User: The target is a DUF3892 domain-containing protein from Enterococcus: MARATKIRMNDSKGFSNDVTEIKDIYLTGVKQPAYYSKESIYDFIKGGNTVDVNIYPYPKLIPAMRNGQRYVRSEPNDTPNDNLLKLPRD

The starting antibody Fv, numbered sequentially along each chain (H: heavy, L: light, target unprefixed), is: VH: EVQLVESGAEVKKPGSSVKVSCKASGYTFSSYAMHWVRQAPGQGLEWMGGIYPHFGLTYYAQKFQGRVTITADESTSTAYMELSSLRSEDTAVYYCARDSFSEDEVSVVWGQGTTVTVSS VL: QSALTQPASVSGSLGQSVTISCTGTSSDVRGLRYVSWYQQHPGKAPNLMIYESTRSSGVSNRFSGSKSGNTASLTISGLQAEDEADYYCSSATSDNTRVFGGGTKLTVL

Structure prediction before any mutation:
């Protein structure tokens, strides 16, 4: 199971609460754990695959689009903020 | 132009193995999944498995788990599907297919199909 | 036996509309995920027509896809003779695999 464990934000956006400012995401459960671009993860999920977020209860990532920009966000839950943004940041 | 060219037809005996190749061109091979789909004569489409080279992930339909191996050689842009312990019901056309489901391009490109005949 | 159920055949007259259904029958395809529709003419490889509600590149706007609950639908309006073909739905499973429906033969009357 591919799992998101860390995020990197765009330059100068390290404290942003805007999920579209995520640059890439560290994945485990893949052949080589590493940072992968949000666009490549978007495409992987659109192909019918699952990536979950390493924060209980492990919500799935879903593909999203804003102004032609492909990105990913976590499934909505009871919390007001996207669980993907709660991951440790490099 | 994206193209997928499969290896030639095979005639095999029961109990043997077959390995079909799929040579890709016209796109960045590692960036897209490659799927294997078969179709027995007069029957529907059956997904066998897929490989996602960028992530190093391979998935198999439960029916074929343990008999199918899907690999990719990025240096030659070639995917392979090997099916072992062949039976007569494995007689089919075997397709490779590359999908793209980005918002800018929604397409699937298919190989021409490889006929595998399993007979004694 | 497929986890996706399609009618074996449907028919419609030239210029009319038909709808082909695809229903998830097992828990691993419940709610249908990333549904695709393929057209296949005899002796040829399948062609992607619809991914979710988006038409594949170059596909006529006479083809549309929708989903409600466990059922996806392919609708073909303004039927033409060349629409006569086999049609397959496909869905992602909870195990990151894919499954095809059993197929529907469309006859244009």
């Amino acid at each position: 199971m591919a799992r998101a464990t860390k995020i990197r934000m765009n330059d100068s956006k390290g404290f942003s609460n805007d999920v579209t400012e995520i640059k890439d995401i560290y994945l485990t459960g893949v052949k080589q754990p590493a940072y992968y671009s949000k666009e490549s993860i978007y495409d992987f999920i659109k192909g019918g695959n699952t990536v979950d977020v390493n924060i209980y209860p492990y919500p799935k990532l879903i593909p999203a689009m804003r102004n032609g920009q492909r990105y990913v966000r976590s499934e909505p839950n009871d919390t007001p903020n996207d669980n993907l943004l709660k991951l440790p940041r490099d | 132009e994206v193209q997928l060219v499969e290896s030639g037809a095979e005639v095999k005996k029961p109990g043997s193995s077959v390995k079909v190749s799929c040579k890709a061109s016209g796109y960045t091979f590692s960036s897209y999944a490659m799927h294997w789909v078969r179709q027995a004569p007069g029957q529907g489409l059956e997904w066998m498995g897929g490989i996602y080279p960028h992530f190093g992930l391979t998935y198999y339909a439960q029916k074929f788990q343990g008999r199918v191996t899907i690999t990719a050689d990025e240096s030659t842009s070639t995917a392979y599907m090997e099916l072992s312990s062949l039976r007569s019901e494995d007689t089919a056309v075997y397709y490779c297919a590359r999908d793209s489901f980005s918002e800018d391009e929604v397409s699937v490109v298919w190989g021409q199909g490889t006929t595998v005949t399993v007979s004694s | 036996q497929s986890a996706l159920t399609q009618p074996a055949s449907v028919s419609g007259s030239l210029g009319q509309s038909v709808t082909i259904s695809c229903t998830g029958t097992s828990s691993d395809v419940r709610g249908l995920r990333y549904v695709s529709w393929y057209q296949q003419h005899p002796g040829k490889a399948p062609n992607l027509m619809i991914y979710e509600s988006t038409r594949s590149s170059g596909v006529s706007n006479r083809f549309s896809g929708s989903k409600s609950g466990n059922t996806a639908s392919l609708t073909i309006s303004g039927l033409q003779a060349e629409d006569e073909a086999d049609y397959y739905c496909s869905s992602a499973t909870s195990d990151n695999t894919r499954v095809f429906g059993g197929g529907t033969k469309l006859t244009v009357l």

Expert: All structures and binding outcomes here are predicted rather than measured.

User: H:Y52 packs against F44 and hydrogen-bonds to N49, H:G56 grazes K31, and H:S102 brushes Y42, D43 and R70. How does H:Y52F/H:G56S/H:S102E compare with the start?

Expert: It is predicted to bind far worse. No reliable pose emerges, so no single mutation can be blamed.

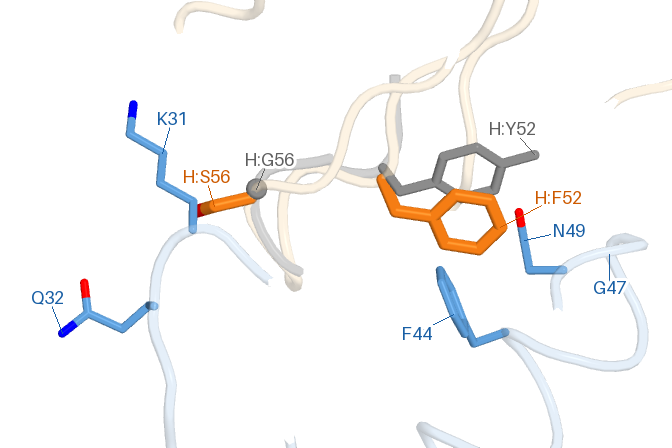
H:Y52F/H:G56S near target K31, F44 and N49, with old side chains gray, new ones orange and target residues blue. Each close-up shows one of several predicted models, with close polar atoms joined by dashes; only those that persist from model to model count as bonds in the text.

User: In CDR-H3, H:F101 rests against K46 and G47. What's H:F101G likely to do?

Expert: Greatly diminish predicted binding. The pose becomes uncertain, suggesting that this design needs the ring against the target helix.

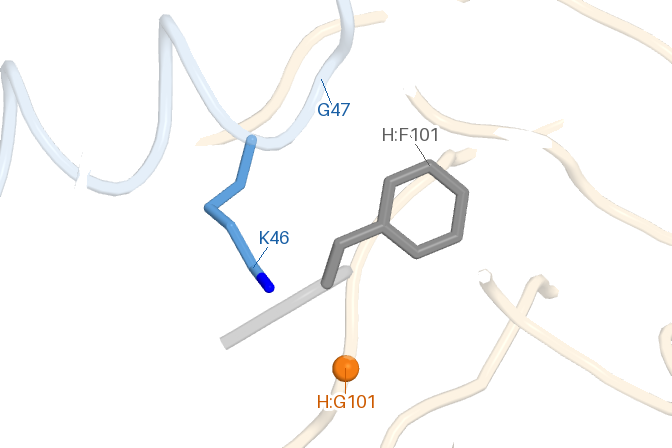
H:F101G overlaid on the earlier pose, beside target K46 and G47.

User: H:A33 and L:S94 lack steady contacts, while L:N96 touches N49 and hydrogen-bonds to T50. Does H:A33N/L:S94D/L:N96D weaken or strengthen the grip?

Expert: It strengthens the predicted grip and becomes the working design. H:N33 hydrogen-bonds to the G47 backbone and N49, which loses its bond to H:Y52. L:D96 keeps the T50 bonds, and L:D94 stays free. The new CDR-H1 bonds may help, but their contribution isn't isolated.

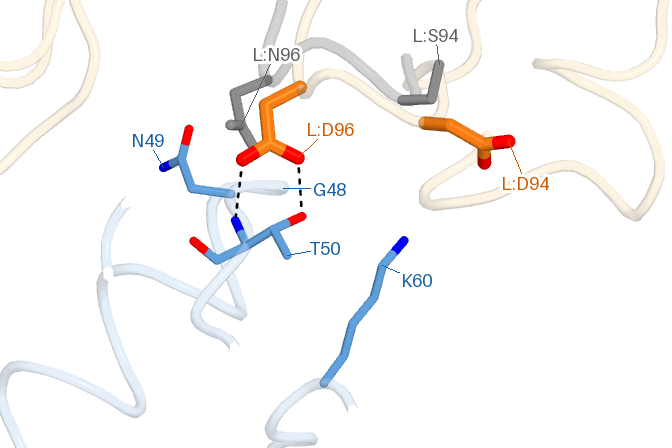
L:N96D/L:S94D with target N49, T50 and K60.

User: H:D99 in CDR-H3 only grazes G47. Is H:D99N a downgrade?

Expert: Yes, a large predicted downgrade, without a dependable pose. So faint a contact doesn't explain the loss.

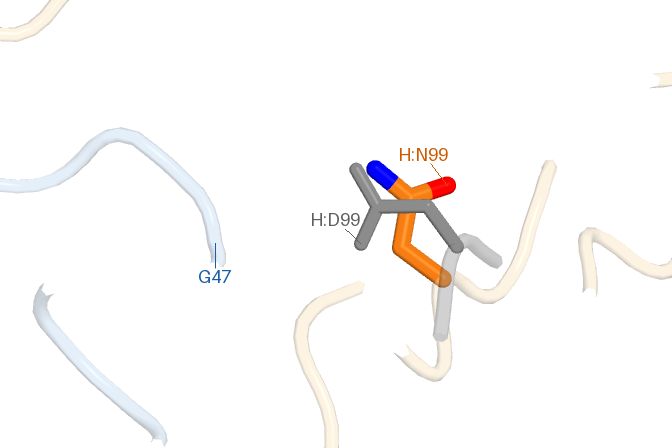
H:D99N beside target G47.

User: H:G56 skims K31, while H:S31 and L:G31 touch nothing steadily. Would H:S31K/H:G56D/L:G31R hurt the grip?

Expert: Yes, modelled binding weakens sharply. H:D56 forms a salt bridge with K31 and the other two remain free, so the contacts leave the drop unexplained.

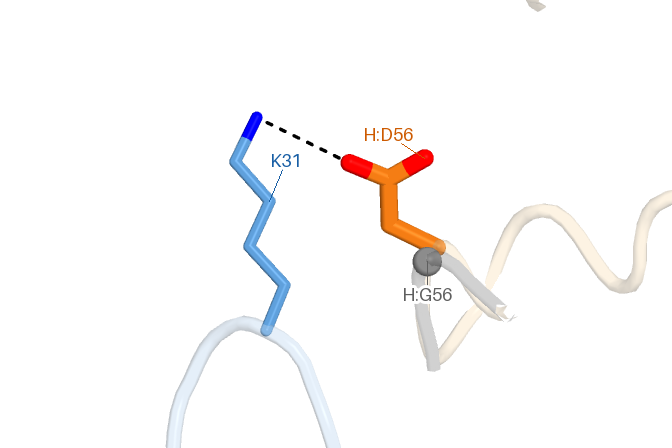
H:G56D beside target K31.

User: H:L57 lies against V30 and F44, and L:R33 sits near the similarly charged K60. Will H:L57V/L:R33G bind worse?

Expert: No, it is predicted to bind better, and both mutations carry forward. H:V57 keeps both hydrophobic contacts and H:Y59 gains a hydrogen bond to N49, though H:E103 releases Y42. L:G33 makes no steady contact. Relieved charge repulsion may contribute, as may the smaller valine.

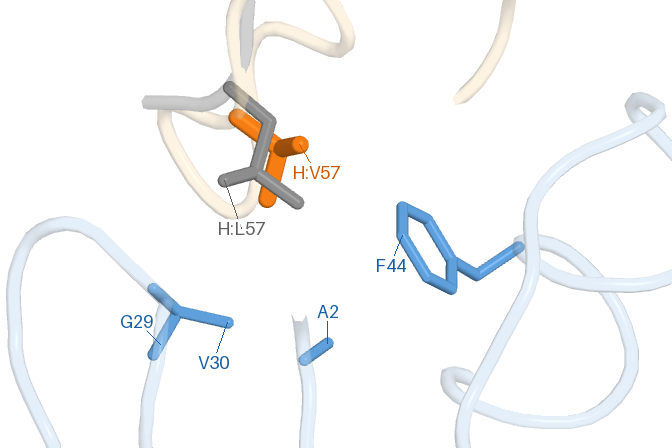
H:L57V with target V30 and F44.

User: In CDR-L3, L:D96 touches N49 and hydrogen-bonds to T50's backbone and side chain. How does L:D96Q compare with the working design?

Expert: Its computed binding is far worse. Glutamine keeps the side-chain bond but loses the backbone bond and N49, perhaps because it is too long for this loop.

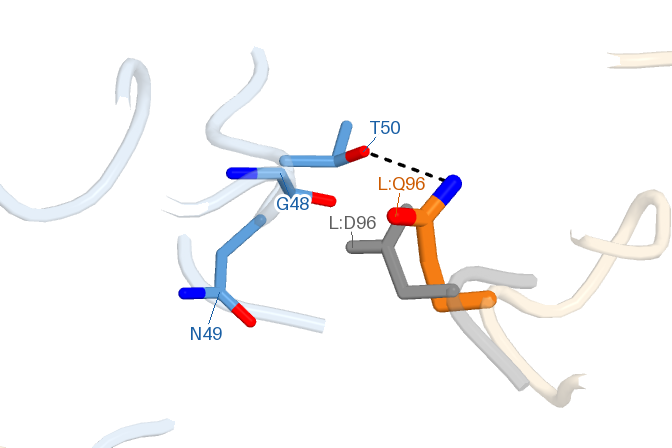
L:D96Q with target G48, N49 and T50.

User: H:Y52 contacts F44, H:Y59 bonds to N49, and L:D96 holds N49 and T50. What's H:Y52G/H:Y59L/L:D96L likely to do?

Expert: Severely diminish predicted binding, leaving no trustworthy pose. Removing aromatic packing and two hydrogen-bonding partners together probably costs too much.

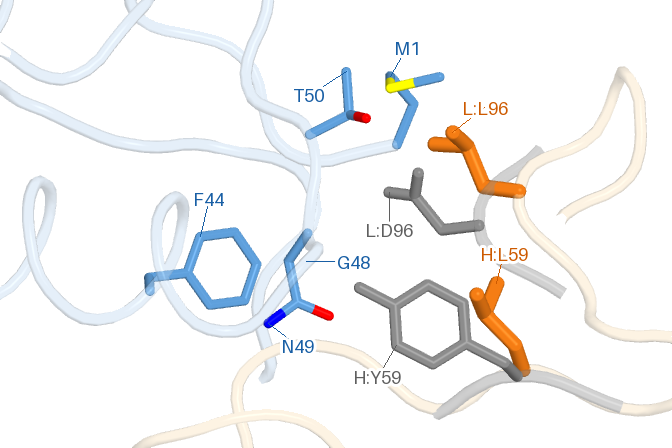
L:D96L/H:Y59L overlaid on the earlier pose, near target F44, N49 and T50.

User: H:Y52 meets F44, while H:F55 nestles among L27, V30, Y36, S40, I41 and F44, its backbone bonded to K31's. Does H:Y52I/H:F55Q weaken or strengthen the grip?

Expert: It greatly weakens the modelled grip, and no clear pose forms. Polar glutamine probably suits that hydrophobic pocket poorly, though losing the tyrosine may also matter.

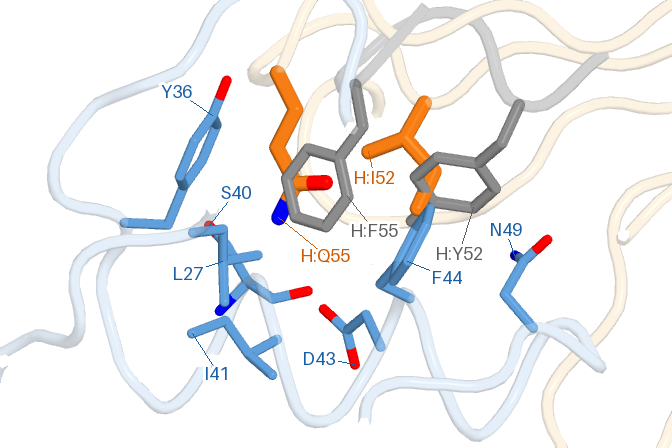
H:Y52I/H:F55Q with target L27, Y36, I41 and F44.

User: In the current working design, H:F101 has no steady contact. Is H:F101G a downgrade here?

Expert: No, it is a predicted upgrade and is kept. H:G101 brushes K46 and G47, while neighboring H:S102 now hydrogen-bonds to D43 and packs against K46. With the ring no longer engaged as it is in the starting design, glycine may let the loop settle against the helix.

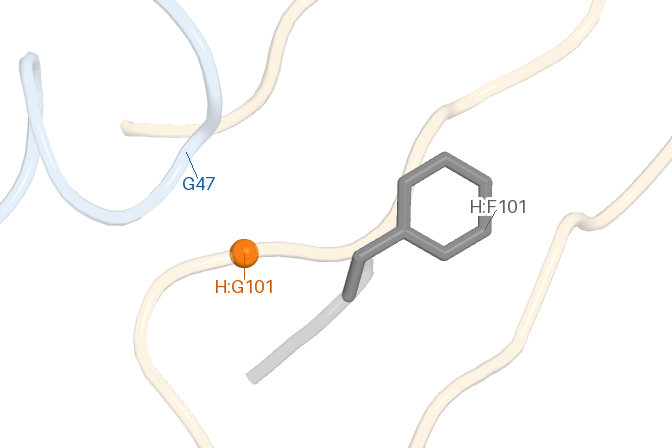
H:F101G near target G47, with the old binder overlaid on the new pose.

User: H:N33 bonds to N49 and the G47 backbone. Would H:N33D hurt the grip?

Expert: Yes, predicted binding falls steeply. The N49 bond survives, but the G47 bond goes and H:S102 releases D43. Aspartate lacks the amide hydrogens that the backbone carbonyl probably needs.

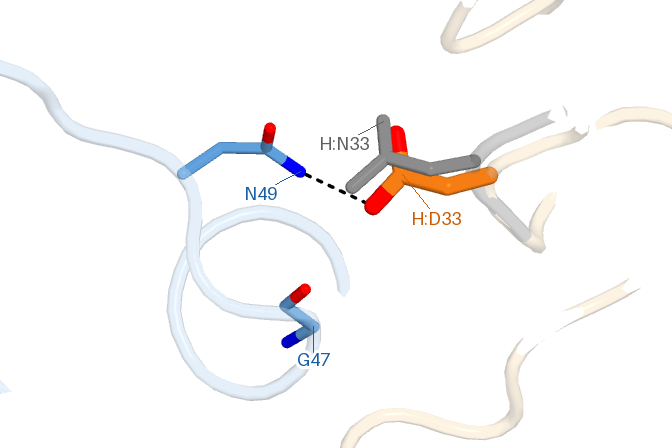
H:N33D with target G47 and N49.

User: H:G56 grazes K31, and H:D104 forms a salt bridge with K46. Will H:G56K/H:D104E bind worse?

Expert: Yes, far worse in the prediction. H:K56 presses against K31, and H:E104 loses the bridge. Either the neighboring positive charges or the missing charge pair could be responsible.

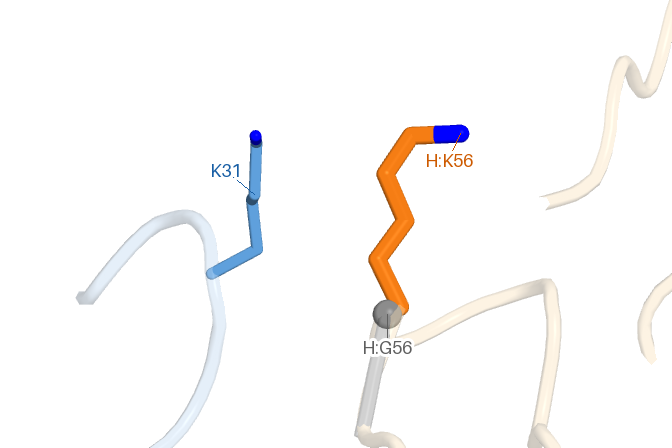
H:G56K beside target K31.

User: L:R98 in CDR-L3 lightly touches G48. How does L:R98Q compare with the working design?

Expert: This mutant is expected to bind worse. Glutamine makes no steady contact, H:S102 loses D43, and L:D96 packs less against T50. Arginine may support the interface indirectly.

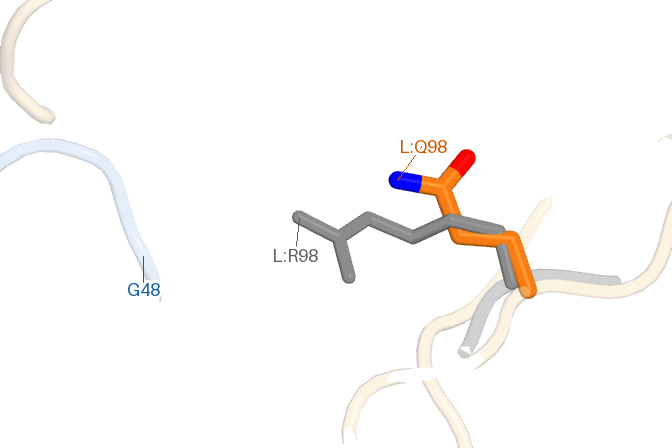
L:R98Q beside target G48.

User: H:G56 skims K31, H:S102 engages D43 and K46, and L:D96 holds N49 and T50. What's H:G56A/H:S102N/L:D96S likely to do?

Expert: Diminish computed binding greatly. There is no reliable pose, but resizing two hydrogen-bonding side chains plausibly spoils their fit.

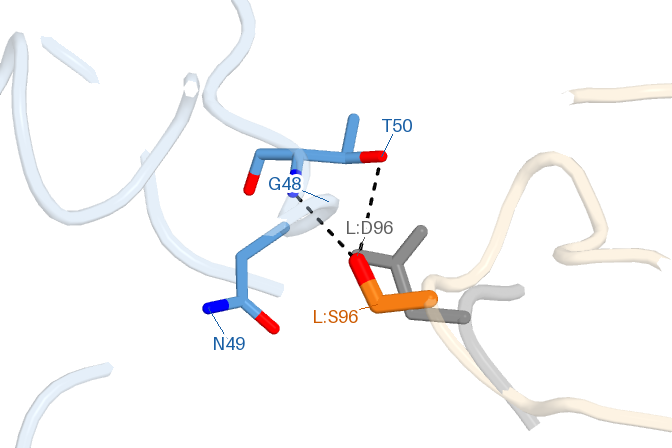
L:D96S with target G48, N49 and T50.

User: H:F55 fills the hydrophobic pocket, and H:D104 pairs with K46. Does H:F55I/H:D104E weaken or strengthen the grip?

Expert: It weakens the predicted grip drastically, and the pose is unresolved. Poorer pocket filling and a disturbed salt bridge are both possible causes.

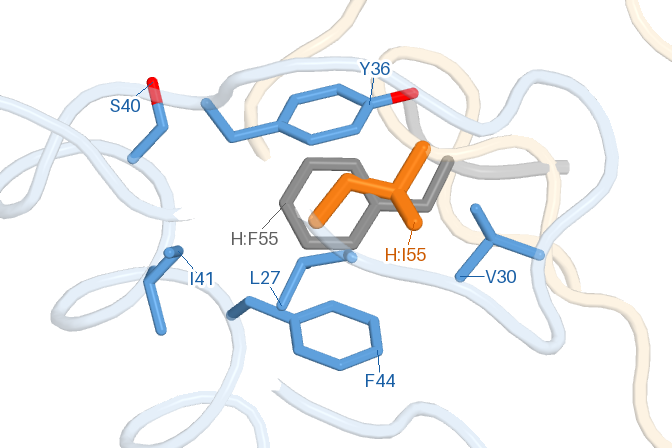
H:F55I with target L27, V30, Y36 and F44.

User: H:N33 bonds to G47 and N49, and H:F55 occupies the pocket. Is H:N33S/H:F55L a downgrade?

Expert: Yes, a major predicted downgrade, with no convincing pose. Serine may be too short to reach both partners, and leucine lacks the ring's broad face.

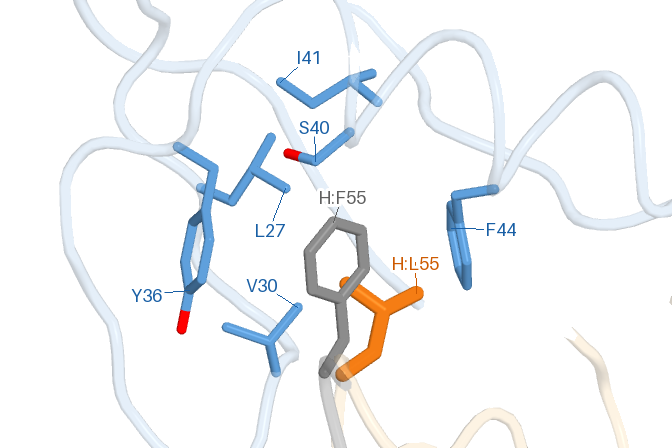
H:F55L overlaid on the earlier pose, among target L27, V30, Y36 and F44.

User: H:F55 touches S40 and I41 within its pocket, and H:G101 brushes K46 and G47. Would H:F55I/H:G101L hurt the grip?

Expert: Yes, modelled binding is much weaker. H:I55 stays in the pocket but loses S40 and I41, although H:H54 gains a bond to S40. H:L101 finds no steady partner, and H:S102 loses D43 and K46. Both the pocket and CDR-H3 probably fit less well.

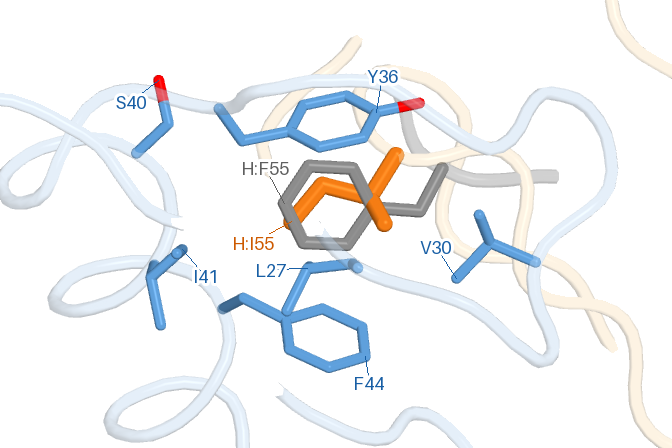
H:F55I with target Y36, S40, I41 and F44.

User: Which design is best overall?

Expert: The one carrying H:A33N/H:L57V/H:F101G/L:R33G/L:S94D/L:N96D. It has a confidently modelled interface and is predicted to bind far better than the start: VH: EVQLVESGAEVKKPGSSVKVSCKASGYTFSSYNMHWVRQAPGQGLEWMGGIYPHFGVTYYAQKFQGRVTITADESTSTAYMELSSLRSEDTAVYYCARDSGSEDEVSVVWGQGTTVTVSS VL: QSALTQPASVSGSLGQSVTISCTGTSSDVRGLGYVSWYQQHPGKAPNLMIYESTRSSGVSNRFSGSKSGNTASLTISGLQAEDEADYYCSSATDDDTRVFGGGTKLTVL

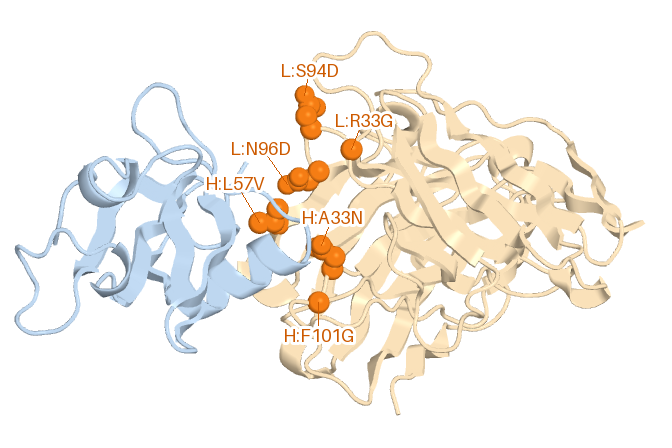
The final complex, with the target pale blue, the binder pale orange and mutated side chains as orange spheres.

User: What does this target want from a binder?

Expert: The predictions favor a hydrophobic CDR-H2 anchor: aromatic H:F55 in the pocket lined by L27, V30, Y36, I41 and F44, supported by H:Y52 and H:V57. Along G47 to T50, they favor well-placed hydrogen bonds from an amide at H:N33, a tyrosine at H:Y59 and a short polar side chain at L:D96. At the helix, small H:S102 meets D43 and acidic H:D104 meets K46. H:G101 helps in the later design, where the ring it replaces is already disengaged.

They argue against H:N33D, L:D96Q and neutralizing H:D99 or L:R98, even though those last two residues scarcely touch the target. Replacing H:Y52, H:F55 or H:G56, lengthening H:D104, or keeping L:R33 near K60 also looks unfavorable, though that evidence comes only from combined mutations.